Mutational analysis of a nanobody designed against an AlpA family regulator

The target is an AlpA family transcriptional regulator from Gammaproteobacteria.

Target sequence: MRELRDDSLIDMKFMIEDAGYTAKYFYSQINAGKLPKPIKLGRTSRWMYADYQNWKRSFLSPLKNAS

Starting nanobody, numbered sequentially rather than by an antibody scheme: QVQLQESGGGLVQPGGSLRLSCAASGFISSGSWMNWVRQAPGEGREWVSSIRWGTGSTYYADSVKGRFTIARDNVKNTLYLLMDSLKSDDTAVYYCARMLLGGGADPEPDISWGQGTQVTVSS

Predicted complex (target, then binder):
Amino acid sequence: MRELRDDSLIDMKFMIEDAGYTAKYFYSQINAGKLPKPIKLGRTSRWMYADYQNWKRSFLSPLKNAS
Amino acid sequence: QVQLQESGGGLVQPGGSLRLSCAASGFISSGSWMNWVRQAPGEGREWVSSIRWGTGSTYYADSVKGRFTIARDNVKNTLYLLMDSLKSDDTAVYYCARMLLGGGADPEPDISWGQGTQVTVSS
Repeated sequence: MRELRDDSLIDMKFMIEDAGYTAKYFYSQINAGKLPKPIKLGRTSRWMYADYQNWKRSFLSPLKNAS
Repeated sequence: QVQLQESGGGLVQPGGSLRLSCAASGFISSGSWMNWVRQAPGEGREWVSSIRWGTGSTYYADSVKGRFTIARDNVKNTLYLLMDSLKSDDTAVYYCARMLLGGGADPEPDISWGQGTQVTVSS
């Protein structure tokens, strides 16, 4: 299995398979400013692996303010 | 429904080691991410490490890479964090969290948190 680095580029299929959300959901996250807009490479869209991982981790931060 | 209970925290000297445990009661699906997140006094929460329950793939924050090891025991339904070469900067309450992305009818992640265990590295 190839290792992904922070600057590796991933596609929508990768994110759907990894997170279990739909393409529609991810585009809603982009429109809300929570996931960065894709990098366009010809007709394809790519995201930096680090940006996707930070998006996932953001769910773990905002919910424990008042412990 | 998953309930999480951390243990293994304590007071150690710099350079020392600790092993944290997180016992889960309830089902952890193979698609779950099990996480360690820490919070130092007066600071926000800092992600430390994650493991994908089904595959065992592991991930670490740069600040702990090479010093901490996350592991799972799916027979005992327990998550571990092995901490070596501890520094005063590692002092925090350490939380175990189970996150399931894209679960159920709710588009938001399903997250369960433990109560936390205190780790203090005295210098």

Every structure here is computed, and every statement about binding is inferred from those predictions, not measured.

The first candidate carries G31R in CDR1, and predicted affinity rises. Gly31 has no lasting contact, whereas Arg31 donates a hydrogen bond to the backbone of target Ala19, so the added reach probably helps. This candidate becomes the template, the best design so far, on which new mutations are made and judged.

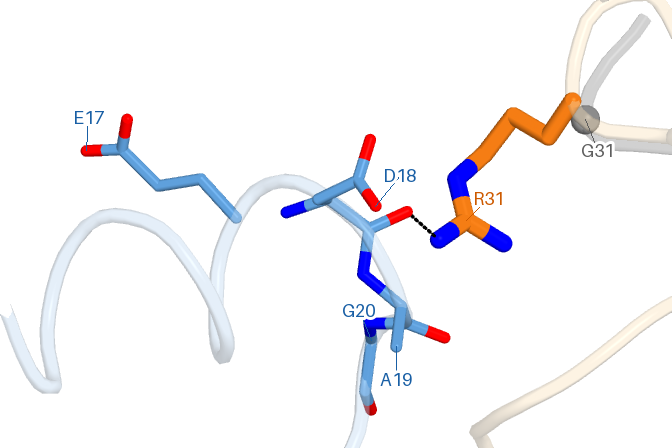
G31R beside target Glu17 to Gly20, with the old residue in gray, the new one in orange and the target's residues in blue. Here and below, any dashes link polar atoms that lie close in one sampled model; the description keeps to bonds found in a majority of the models.

L101F, in CDR3, is predicted to impair binding and is not kept. Leu101 lies against target Ala19, Tyr21, Lys56 and Phe59; phenylalanine retains these partners and adds Trp55. A ring would seem to suit this largely hydrophobic patch, and the contacts do not explain the loss.

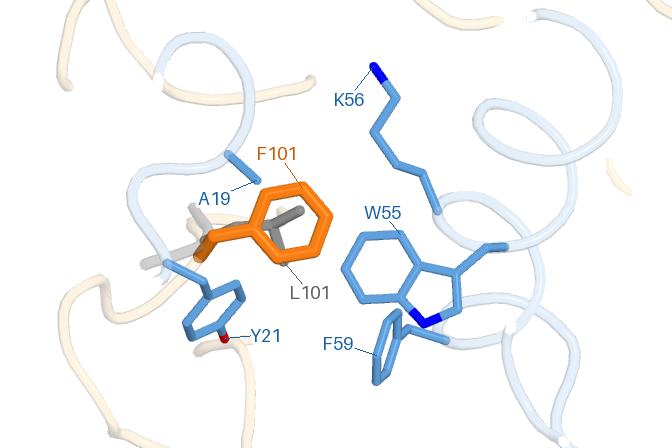
L101F among target Ala19, Tyr21, Trp55, Lys56 and Phe59.

With M99I, also in CDR3, predicted affinity falls sharply, and the template stands. Met99 rests on target Phe59 and Leu60, but the mutant cannot be placed reliably on the target. Isoleucine branches close to the backbone and may fit this version of the loop poorly.

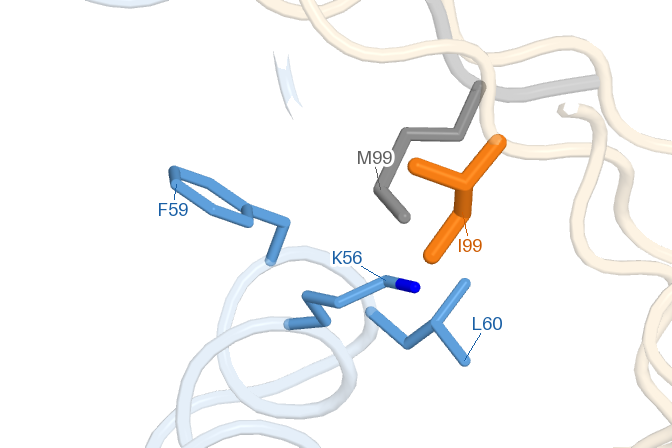
M99I near target Lys56, Phe59 and Leu60.

Pairing L101F with E108G in CDR3 lowers predicted affinity, so neither is retained. Phe101 again reaches target Trp55, and the Gly108 backbone hydrogen-bonds to target Tyr21, which Glu108 only grazes. However, binder Pro107 loses its own bond to that tyrosine and Met99 leaves target Phe59, suggesting an unfavorable shift of the loop.

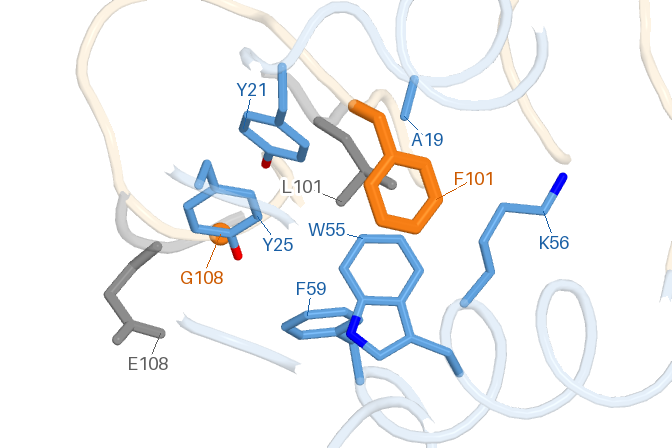
L101F and E108G with target Tyr21, Tyr25, Trp55 and Phe59.

The next candidate joins W33D in CDR1 to E108G and is predicted to improve binding. Trp33 leans on target Asp18 and Lys56, whereas Asp33 forms a salt bridge with the lysine. Binder Arg52 gains a salt bridge to target Asp18, despite also nearing the positive Lys56, and binder Tyr59 gains a hydrogen bond to target Asp6. Position 108 still only brushes target Tyr21. Better charge pairing is a plausible cause, though this comparison cannot separate the mutations. Both enter the template.

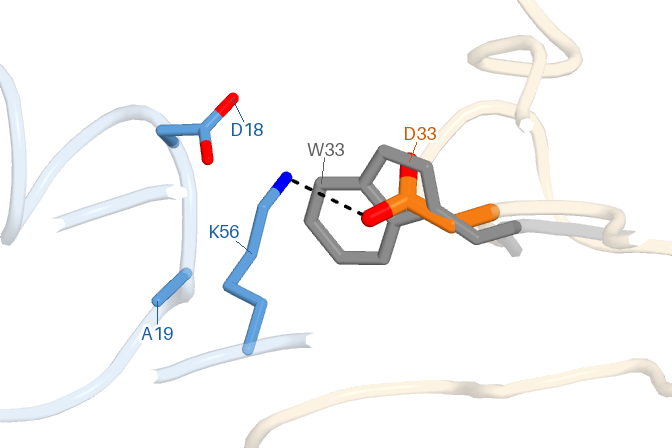
W33D beside target Asp18, Ala19 and Lys56.

R31S, R52S, L100G and P107G, spread across the three CDRs, make predicted affinity fall steeply and are discarded. No dependable complex emerges. The set removes the Arg52 side chain that pairs with target Asp18 and the Pro107 ring that meets target Tyr25, while Arg31 and Leu100 have little or no contact to lose. No single mutation can be blamed.

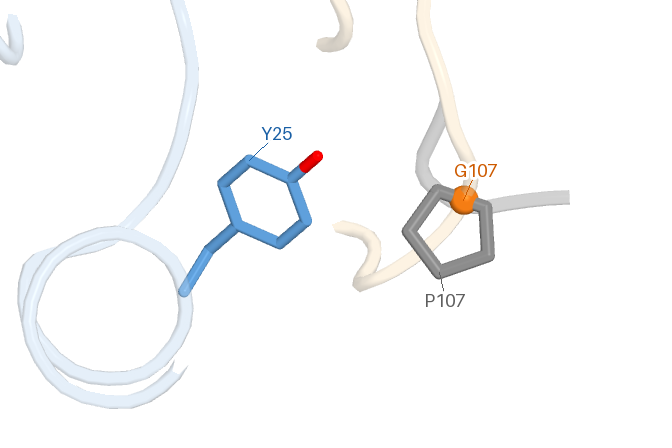
P107G next to target Tyr25.

D106G in CDR3 leaves predicted affinity essentially unchanged. Neither residue holds a persistent contact with the target, consistent with a side chain that contributes little. The template keeps Asp106.

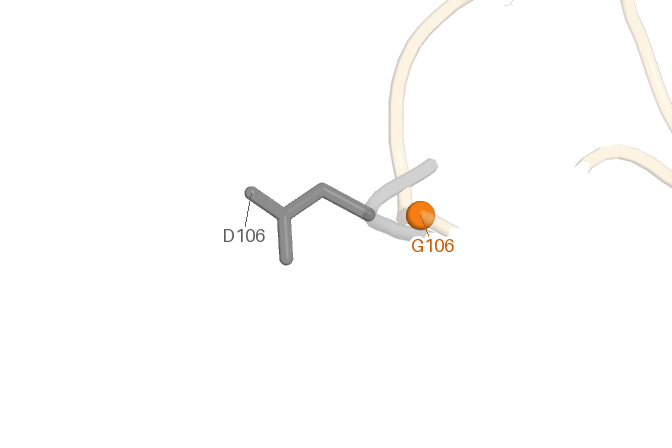
D106G, with no target residue close enough to be drawn.

When M99I, L101F, A105D and D106G are combined in CDR3, predicted affinity rises. Ile99 keeps target Leu60 but gives up Lys56 and Phe59, and Phe101 covers target Ala19, Tyr21 and Lys56 without reaching Phe59. Gly106 skims target Tyr21 and Tyr25, while Pro107 leaves the latter. The main gains are polar: Asp105, unlike alanine, hydrogen-bonds to target Thr22, and binder Gly104 pairs its backbone with those of target Gly20 and Thr22. Since M99I and L101F were each unfavorable alone, the loop probably settles differently with the whole set. All four pass into the template.

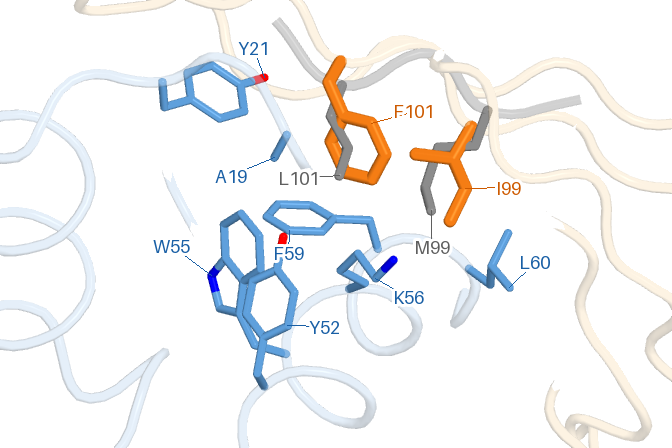
L101F and M99I among target Ala19, Tyr21, Trp55, Lys56, Phe59 and Leu60.

R52K in CDR2, together with G106W in CDR3, is predicted to impair binding severely, and both are dropped. Lys52 preserves the salt bridge and hydrogen bond to target Asp18 but lacks arginine's close packing against it. Trp106 engages the target no more than glycine does, and binder Gly104 loses a bond to target Thr22. Either change could be responsible, and a new contact between Phe101 and target Trp55 does not compensate.

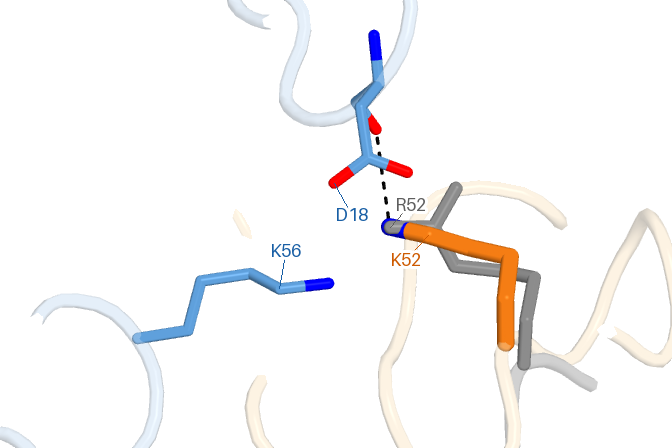
R52K with target Asp18 and Lys56.

Predicted affinity falls with F101Q, so phenylalanine stays. Glutamine remains against target Ala19 and Tyr21 and hydrogen-bonds to the tyrosine, but it loses target Lys56. Binder Pro107 also gives up its bond to Tyr21, although Arg31 regains one to Ala19. The new polar contacts appear to be a poor exchange for the ring's broad nonpolar surface.

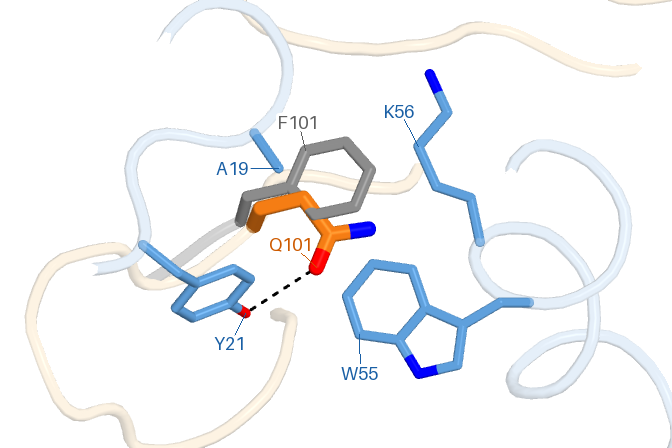
F101Q among target Ala19, Tyr21, Trp55 and Lys56.

A candidate bearing R52K and Y59H in CDR2 with F101Y and G104Q in CDR3 shows a large fall in predicted affinity and is set aside. Lys52 keeps arginine's contacts, and Tyr101 adds target Phe59 and a bond to the Lys56 backbone. His59, however, loses target Asp6 and Arg57 while bonding to Tyr49, and Gln104 loses the backbone pairing with target Gly20 and Thr22. That pairing may need a conformation that glycine adopts most easily, although its role is not isolated.

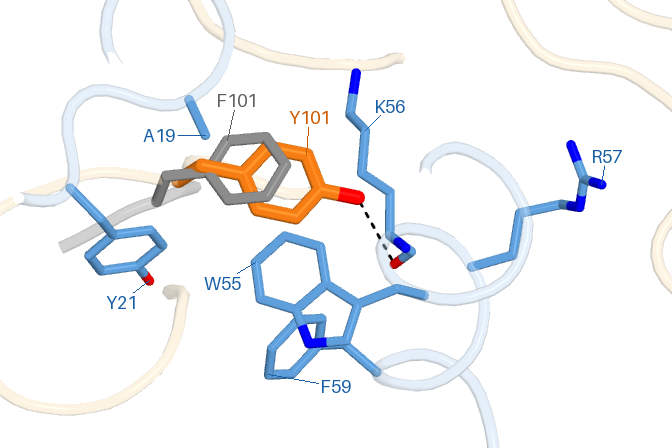
F101Y among target Ala19, Tyr21, Trp55, Lys56 and Phe59.

Y59F with F101S is predicted to impair binding greatly, leaving the template as it is. Lacking the hydroxyl, binder Phe59 cannot hydrogen-bond to target Asp6 and retains only Tyr49 and Gln53 as partners. Ser101 bonds to the backbone of target Ala19 but no longer reaches Lys56. Both losses may contribute.

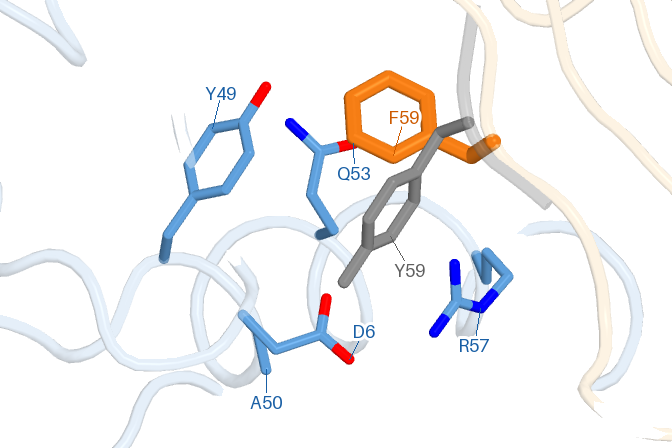
Y59F near target Asp6, Tyr49, Gln53 and Arg57.

For R31E, R52K, G103L and D105R together, predicted affinity falls far below that of the template, and none is kept. Glu31 loses contact with target Asp18 and Ala19, perhaps repelled by the aspartate, and Arg105 loses the bond to target Thr22. Lys52 fits less closely against Asp18, while Leu103 hardly meets the target. Binder Gly102 and Gly104 also lose backbone hydrogen bonds to target Gly20 through Thr22, which extra hydrophobic contacts from Ile99 and Phe101 apparently cannot replace.

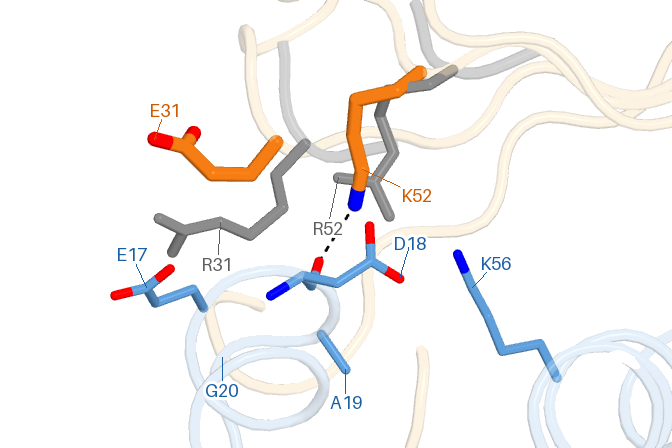
R52K and R31E with target Glu17 to Gly20 and Lys56.

L100G in CDR3 is predicted to improve binding and joins the template. Neither residue makes a stable target contact, so the effect is presumably indirect. Neighboring Phe101 now reaches target Trp55 and Phe59, and Gly102 exchanges its bond to target Tyr21 for one to the Ala19 backbone, although Gly104 loses a bond to target Thr22. Glycine may give the loop the freedom to seat the ring more fully.

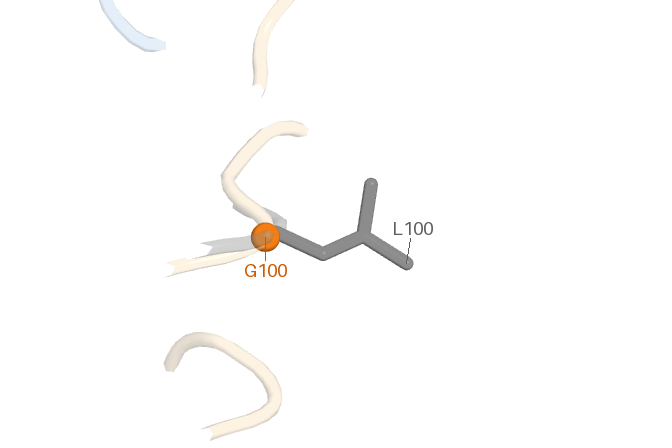
L100G, with no target residue near enough to appear.

R31Y, R52N, I99T and F101Y jointly lower predicted affinity and are not carried forward. Tyr31 lies along target Asp18 to Gly20 without arginine's bond to the Glu17 backbone, and Asn52 offers target Asp18 a hydrogen bond but no salt bridge. Thr99 only grazes target Leu60, while Tyr101 loses target Trp55 and Phe59. Framework Arg45 and Glu46 also release target Lys64, so the cost may be spread across the interface.

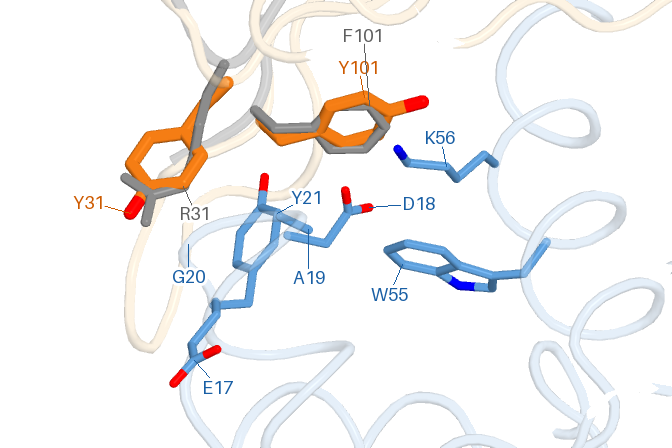
F101Y and R31Y with target Glu17 to Tyr21, Trp55 and Lys56.

S50Y in CDR2 makes no appreciable difference to predicted affinity, and serine remains. Ser50 has no regular partner, whereas tyrosine lies against target Gln53 and Lys56 and hydrogen-bonds to both. Binder Glu46 loses target Lys64, but the contacts do not clearly explain why the additions bring no benefit.

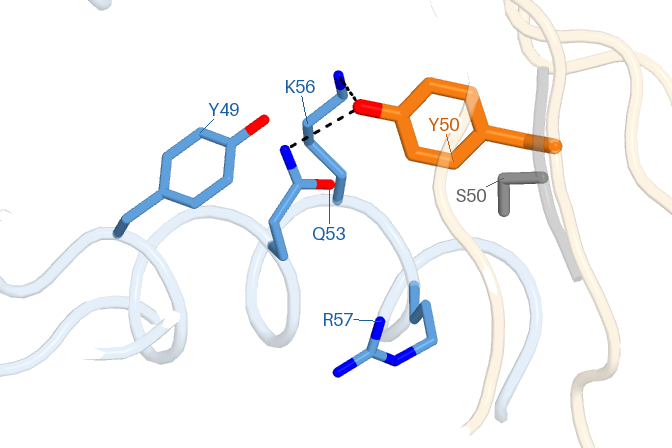
S50Y near target Tyr49, Gln53, Lys56 and Arg57.

F101L restores the starting residue, and predicted affinity falls sharply. Leucine keeps target Ala19 and Tyr21 but loses Trp55, Lys56 and Phe59. The early template preferred leucine, so the best side chain here appears to depend on its surroundings, with the remodelled CDR3 needing the larger ring to span the patch.

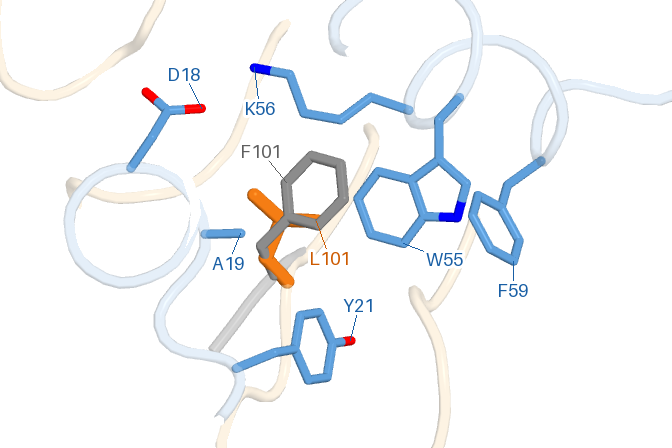
F101L among target Ala19, Tyr21, Trp55, Lys56 and Phe59.

D33W, a reversion in CDR1, is predicted to impair binding and is rejected. Tryptophan still touches target Lys56 but cannot form the salt bridge. Binder Tyr59 also loses target Tyr49, although Ile99 gains target Phe59 and Arg52 no longer sits close to the lysine. This single mutation supports the inference that a negative charge serves position 33 better than aromatic bulk.

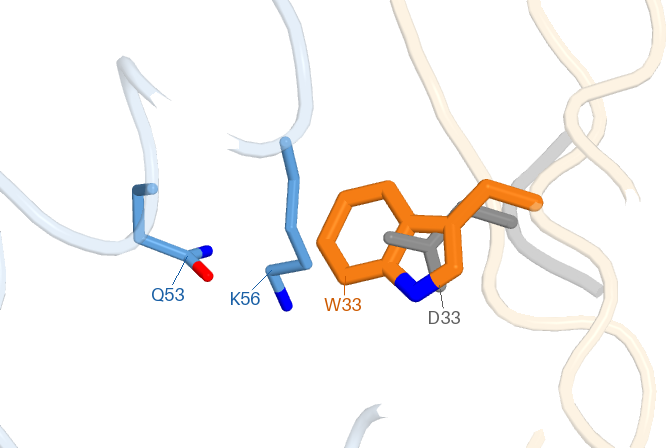
D33W beside target Gln53 and Lys56.

The best design overall is therefore the template carrying G31R, W33D, M99I, L100G, L101F, A105D, D106G and E108G. Its predicted affinity is far above that of the starting nanobody, and its interface is modelled with confidence.

Final sequence: QVQLQESGGGLVQPGGSLRLSCAASGFISSRSDMNWVRQAPGEGREWVSSIRWGTGSTYYADSVKGRFTIARDNVKNTLYLLMDSLKSDDTAVYYCARIGFGGGDGPGPDISWGQGTQVTVSS

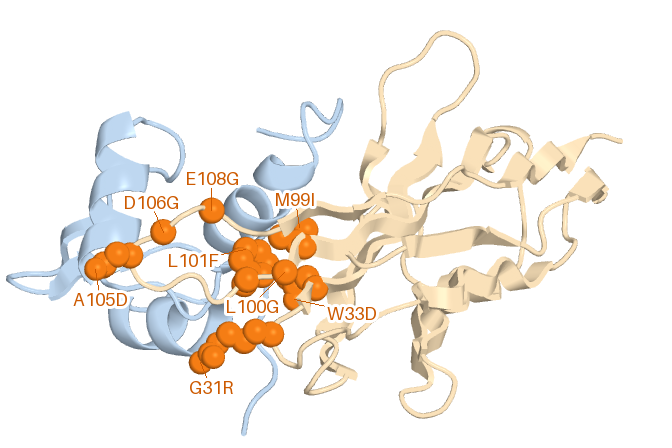
The whole final complex, with the target in pale blue, the binder in pale orange and the side chains that differ from the start as orange spheres.

The predictions favor a hydrophobic center bordered by matched polar groups. In the final loop, position 101 is best served by phenylalanine, spanning target Ala19, Tyr21, Trp55, Lys56 and Phe59, while nonpolar Ile99, Pro109, Ile111 and Trp113 cover target Phe59 and Leu60. Around them, the models favor Asp33 opposite target Lys56 and Arg31 reaching the target backbone near Glu17 to Ala19. Arg52 against target Asp18 and Tyr59 bonded to target Asp6 also seem worth preserving, though they were replaced only alongside other mutations.

In CDR3, the favored design has glycine at 100, backbone hydrogen bonds from Gly102, Gly104 and Pro107 to target Ala19 through Thr22, and an acceptor, Asp105, for that threonine. The predictions argue against smaller or polar residues at 101 in this loop, against sets that put bulk at 103 or 104, and against sets that reverse the charges at 31 and 105. Added contacts alone do not ensure higher predicted affinity, and the side chains at 99 and 101 are best judged together with the loop that carries them.